Scientist: The target is an FHA domain-containing protein from a Phycisphaerae bacterium, with this sequence: MASLLIISGPNDGEFYSIKGDTLIGRGDDCTIQIADERASRHHSKVVIDSSVMVPGTNVAKKRFILSDMGSSNGTYSNGSPIDGEQVLKDGQTIGIGGTTILFTTRDYTTAEEALEEITNIGQGTLADAPSHWPMSDSWREERTVTD

The starting minibinder is: RRYRIDSKEELVAFARRNFRALREEARRRGVRELPFEYRDAEDGRPVRARVQLIPLKGVAFVLLHDERRGIQDLYVFRLQ

Colleague: Every structure and outcome here is computed from a model of the binding interface, with nothing measured.

Scientist: Evaluate the effect of the binder swap E42D on affinity for the target.

Colleague: No discernible effect is predicted. Position 42 sits in a binder loop, where neither glutamate nor the shorter aspartate keeps contact with the target. The binder settles differently, but the starting design remains the parent sequence.

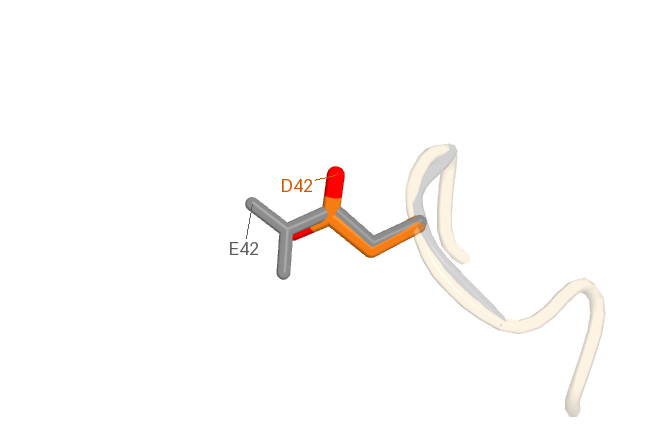
E42D has no target residue near enough to draw; close-ups show the old side chain in gray, the new one in orange and any target residues in blue. The close-ups each come from a single predicted structure, whose polar contacts are dashed; the discussion ignores those that don't recur across predictions.

Scientist: Identify the impact of K57R on binding strength.

Colleague: Predicted binding strength increases. The loop lysine forms a salt bridge with target E112 and rests against L115. Arginine keeps both interactions, and also meets target G13 and hydrogen bonds to its backbone, plausibly thanks to its longer reach and extra donors. As the binder repositions, its Q72 gains a hydrogen bond to target N78, while its V12 leaves target L126. This mutant becomes the parent sequence.

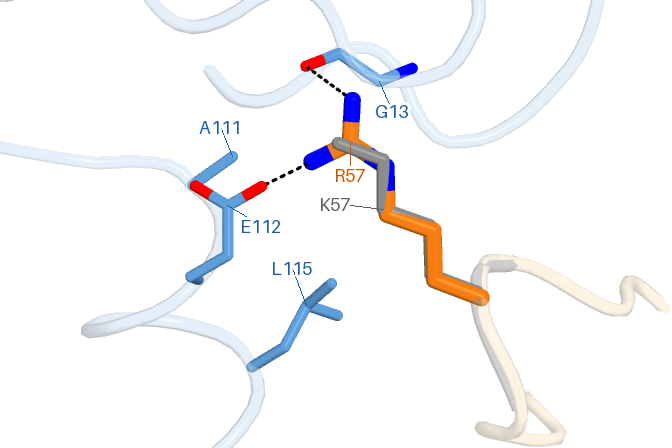
K57R beside target G13, A111, E112 and L115.

Scientist: What's G70R likely to do to binding?

Colleague: Likely diminish it greatly. The glycine, in binder strand 4, has no lasting target contact, and arginine only grazes target S80. Meanwhile the binder moves and its Q72 loses the hydrogen bond to target N78. Accommodating a large side chain may disturb this edge of the interface.

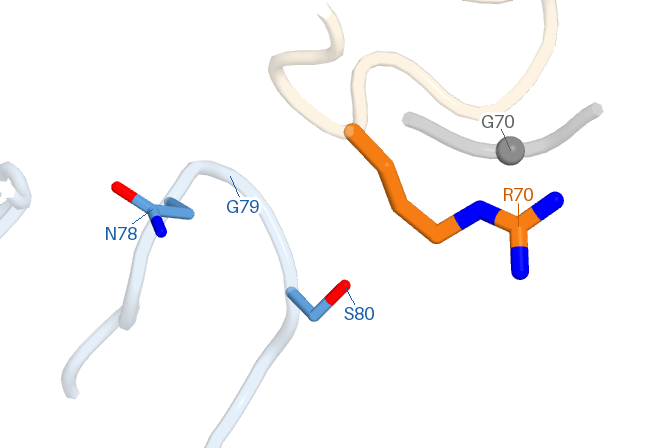
G70R with target N78, G79 and S80.

Scientist: How does R57G affect affinity?

Colleague: Predicted affinity decreases sharply. Without a side chain, this loop position gives up the salt bridge to target E112 and the hydrogen bond to G13, and hardly reaches L115. Binder Q72 also loses its bond to target N78, and binder R78 its packing against target T119. The arginine appears to help hold the wider interface in place.

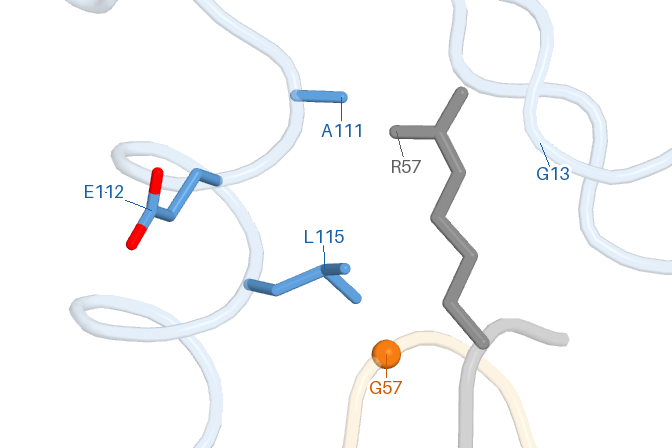
R57G near target G13, A111, E112 and L115.

Scientist: What is the impact of L56I on binding strength?

Colleague: Computed binding strength decreases greatly. Leucine, in binder strand 2, nestles among target I7, D12, G13 and L115, whereas isoleucine retains only I7 and G13. Both are hydrophobic and equal in size, so branching nearer the backbone is probably the problem. The binder rearranges and gains contacts elsewhere, including a hydrogen bond from its Q52 to target S8, but these don't compensate.

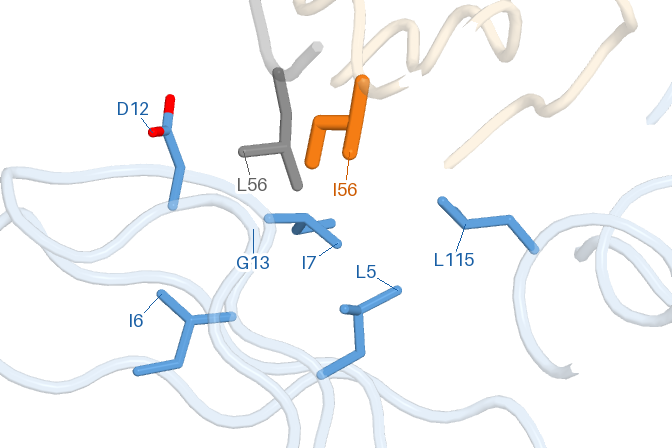
L56I among target I7, D12, G13 and L115.

Scientist: What's V12W likely to do?

Colleague: Likely diminish binding. In the parent sequence, this valine in helix 1 lies against target W133. Tryptophan loses that contact and merely brushes target Q123 and M135, although binder R17 picks up target W139. The larger ring seems to find no snug fit.

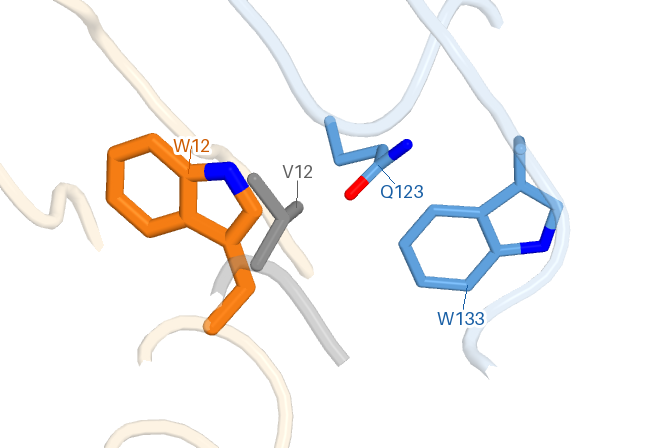
V12W alongside target Q123 and W133.

Scientist: Evaluate the effect of R50L on affinity.

Colleague: Modelled affinity decreases. The arginine in binder strand 2 donates a hydrogen bond to the backbone of target G79. Leucine's side chain cannot do that and finds no other partner, which probably contributes to the drop. The binder also changes position, breaking the bond between its Q72 and target N78.

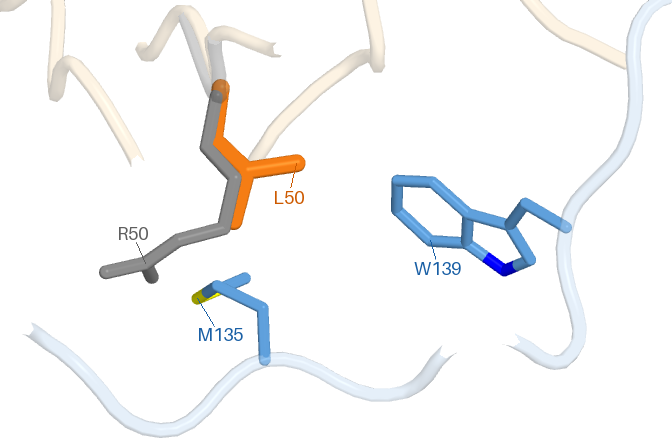
R50L shown with target M135 and W139.

Scientist: Identify the impact of R32E/G70R on binding strength.

Colleague: Predicted binding strength falls steeply. Binder loop residue R32 touches target G98 and sits near the like charge of target R38. Glutamate removes that possible repulsion, but also the contact. The new R70 leans on target G79, while binder Q72 loses its hold on target N78 and T93. Since G70R alone causes a large drop, R32E need not be responsible.

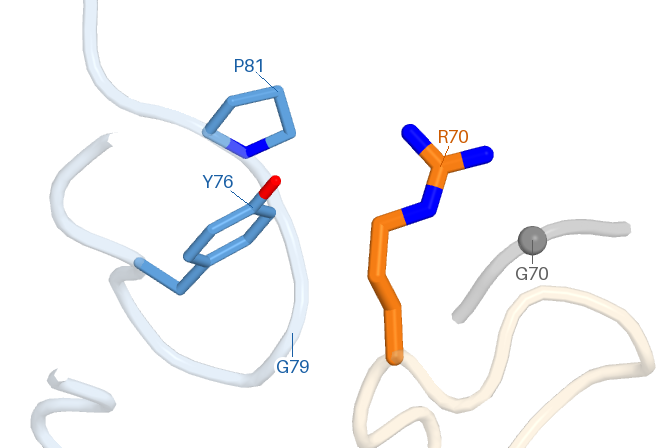
The G70R swap of R32E/G70R, with target Y76, G79 and P81.

Scientist: What's I5F/G70R likely to do to binding?

Colleague: Likely weaken it a great deal. Binder loop position 5 has no stable target contact with either side chain. R70 now lies against target S80, and binder I71 makes a backbone hydrogen bond with target N78, while binder Q72 lets go of N78. Each mutant carrying G70R disturbs Q72, which points toward the shared swap.

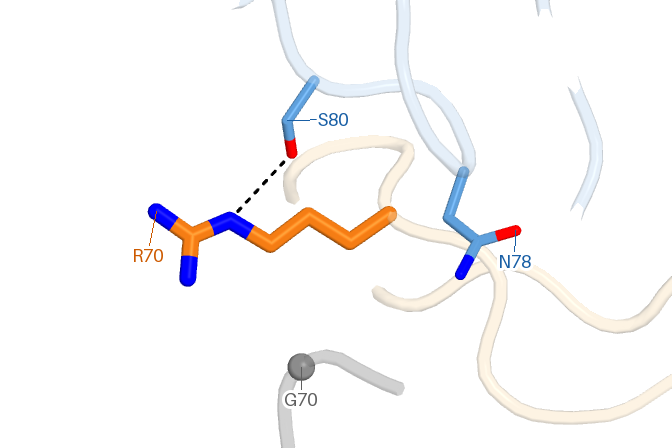
The G70R swap of I5F/G70R, with target N78 and S80.

Scientist: How does R4M affect affinity?

Colleague: Predicted affinity is about the same. The loop arginine only skims target E142 and R143, and methionine only skims M135. In the adjusted pose, binder V12 and R16 meet target L126 and binder A13 meets target A129, without a clear benefit. The parent sequence still carries just K57R.

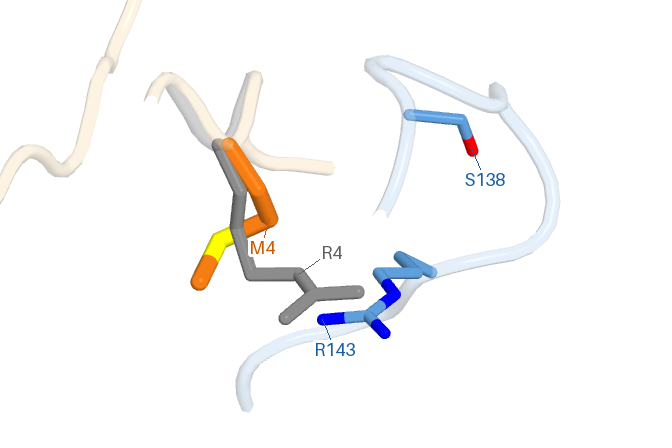
R4M with target S138 and R143.

Scientist: Identify the impact of L56Y on binding strength.

Colleague: It is predicted to decrease greatly. The mutant cannot be placed reliably on the target, so its contacts are unknown. One inference is that tyrosine's large, rigid ring doesn't suit the space that leucine fills among target I7, D12, G13 and L115.

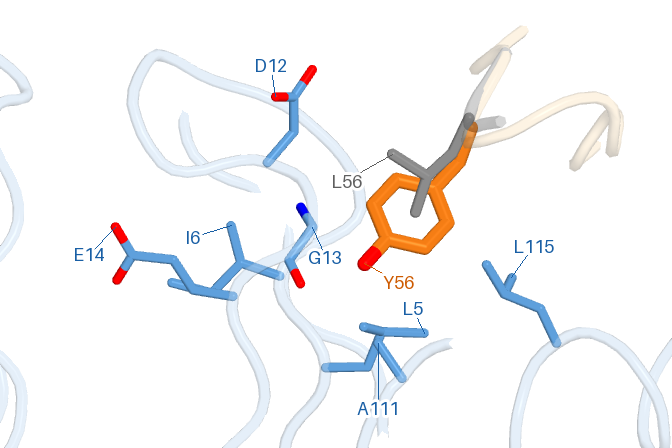
L56Y overlaid on the parent's pose, with target residues including D12, G13, E14 and L115.

Scientist: What should R16Q/L63R do to binding?

Colleague: Likely diminish it severely. In binder helix 1, position 16 trades contact with target W133 for a hydrogen bond to Q123. In strand 3, leucine sits against target T93, whereas arginine scarcely reaches T93 and T100. Putting a charge at that packing site could be costly, but neither swap is isolated here.

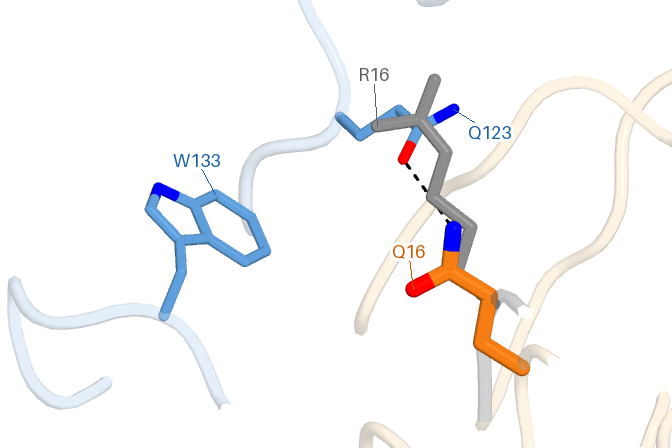
The R16Q swap of R16Q/L63R, with target Q123 and W133.

Scientist: Evaluate the effect of R32E/R45E on affinity.

Colleague: Computed affinity decreases. Binder position 32 again leaves target G98 and R38, and position 45, in strand 2, has no persistent contact before or after. The contacts explain little. Reversing both charges may alter longer-range electrostatics, but the loss can't be assigned to either swap.

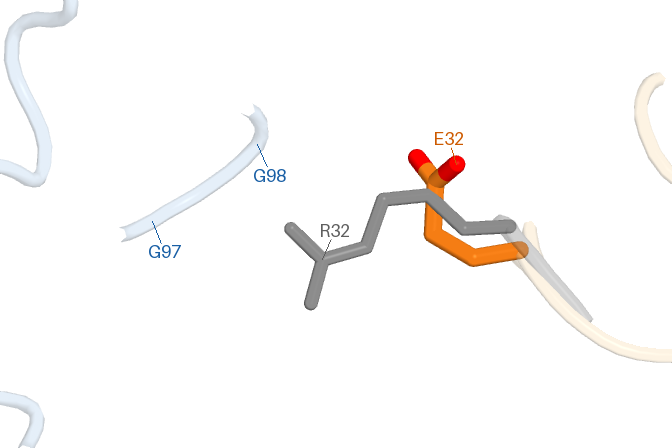
The R32E swap of R32E/R45E, with target G97 and G98.

Scientist: And the impact of R32N on binding strength?

Colleague: Predicted binding strength is essentially unaffected. Neutral asparagine also gives up target G98 and the proximity to target R38, so the G98 contact looks dispensable. The binder moves as well, taking its V59, V76 and R78 out of some interactions with target T119 at no evident net cost. The swap isn't carried forward.

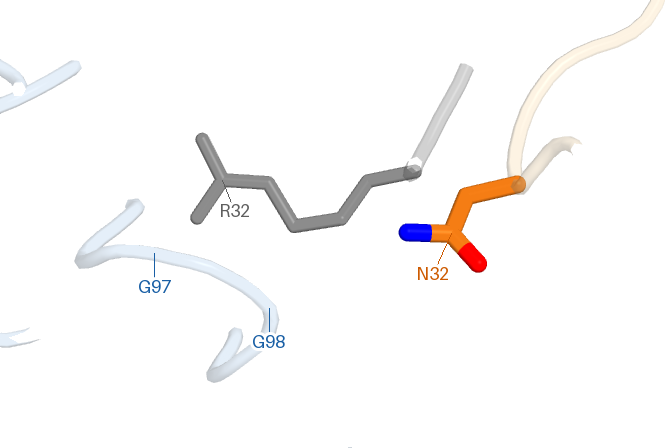
R32N near target G97 and G98.

Scientist: What's R1F/L56Q likely to do to binding?

Colleague: Likely reduce it drastically. In the parent sequence, R1 touches target D147 and L56 fills the patch around target I7 and L115. The mutant has no dependable modelled arrangement to compare. Polar glutamine in place of leucine is the natural suspect, given the other swaps at 56, although R1F could contribute.

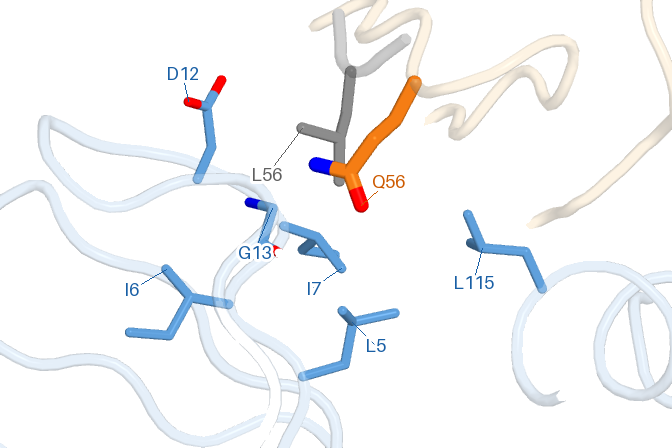
The L56Q swap of R1F/L56Q, among target I7, D12, G13 and L115.

Scientist: Evaluate the effect of P55A/I71E on affinity.

Colleague: Predicted affinity increases. Proline in binder strand 2 lightly brushes target I7, and alanine keeps no contact. Position 71, in strand 4, has no regular partner as either residue. The gain in contact is elsewhere, between binder H65 and target S80. Removing proline might relax the strand, and glutamate might suit an exposed site, but the contacts don't establish either idea or separate the swaps. Both join K57R in the parent sequence.

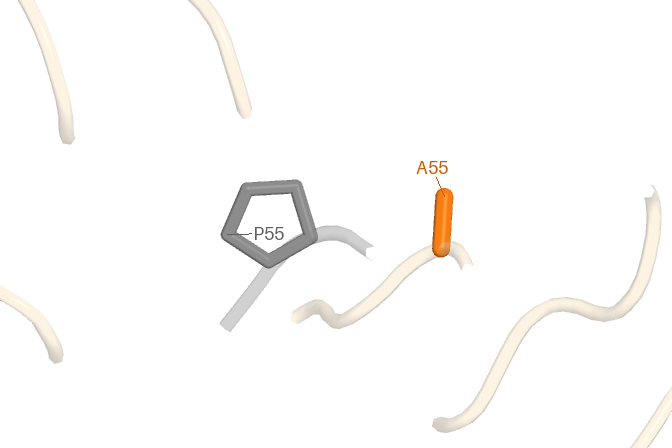
The P55A swap of P55A/I71E, with no target residue close enough to show.

Scientist: Identify the impact of R48K/Q72D on binding strength.

Colleague: Modelled binding strength decreases sharply. Binder position 48, in strand 2, holds no target contact either way. In strand 4, Q72 hydrogen bonds to target N78 and T93, while the shorter aspartate loses T93 and bonds to the backbone of N78 and G79. The binder is displaced: its R50 and H65 lose their hydrogen bonds to that target loop, and its I54 leaves target T100. This suggests Q72D is the cause, though it isn't tested alone.

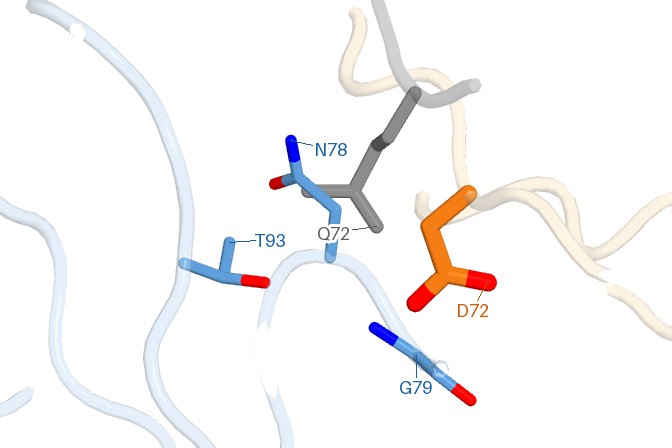
The Q72D swap of R48K/Q72D, with target N78, G79 and T93.

Scientist: What's A55P/R57K likely to do to binding?

Colleague: Likely diminish it substantially. These swaps restore the starting residues at both positions. Proline makes no lasting contact, and lysine keeps target E112 and L115 but loses G13. Binder H65 also slips off target S80. That fits the earlier advantage of arginine at 57, though proline may share in the loss.

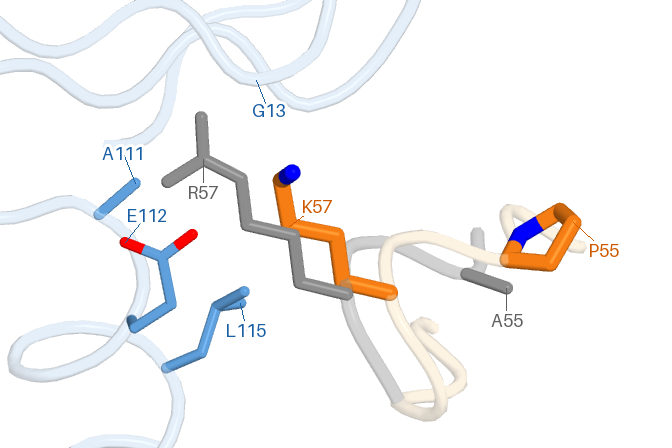
A55P/R57K with target G13, A111, E112 and L115.

Scientist: How does A13F affect affinity?

Colleague: No discernible change is predicted. Alanine in binder helix 1 doesn't engage the target, whereas phenylalanine lies against target P130 and W133. However, the binder reorients, and target T119 loses its contact with binder V59 and its hydrogen bond with binder R78. The gains and losses may cancel, and the parent sequence stays as it is.

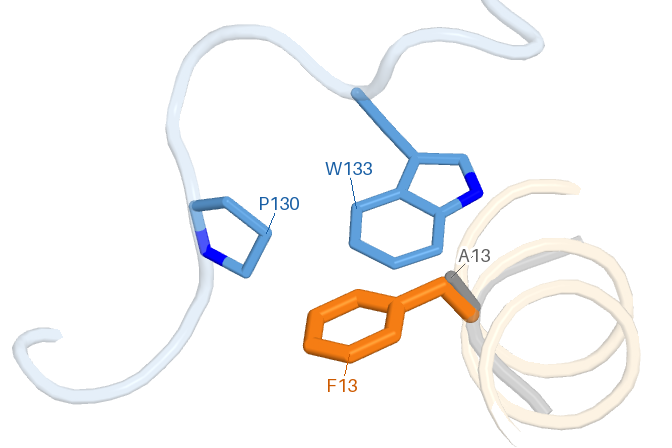
A13F beside target P130 and W133.

Scientist: Which design comes out best overall?

Colleague: The one carrying P55A/K57R/I71E. It is predicted to bind far better than the starting design, and its interface is modelled with confidence. Its sequence is: RRYRIDSKEELVAFARRNFRALREEARRRGVRELPFEYRDAEDGRPVRARVQLIALRGVAFVLLHDERRGEQDLYVFRLQ

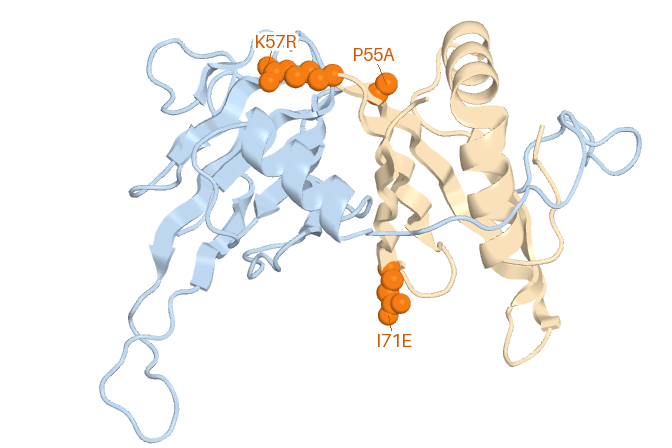
The final complex, with the target in pale blue, the binder in pale orange and the side chains changed by P55A/K57R/I71E as orange spheres.

Scientist: So what does this target want from a binder?

Colleague: The predictions favor a closely fitted hydrophobic sheet face, with binder I54, L56, V59 and F61 covering the region around target I7 and L115, binder L63 against target T93, and binder V76 against target I118 and T119. Leucine is preferred at 56, even over isoleucine. Next to it, arginine at 57 reaches both the charge of target E112 and the backbone of G13.

Around the target's N78 to S80 loop, they favor hydrogen-bonding side chains on the binder: arginine at 50, histidine at 65 and glutamine at 72, with glycine kept at 70. Alanine at 55 and glutamate at 71 are supported as a pair.

They argue against changing the shape of binder residue 56, removing the side chain at 57, or placing leucine at 50, tryptophan at 12 or arginine at 70. Charges at 63 and 72 and the combined reversal at 32 and 45 also look unfavorable, on the evidence of double mutants only. Extra contacts from helix 1 bring no clear predicted gain, so preserving the fit of the sheet and its flanking hydrogen bonds comes first.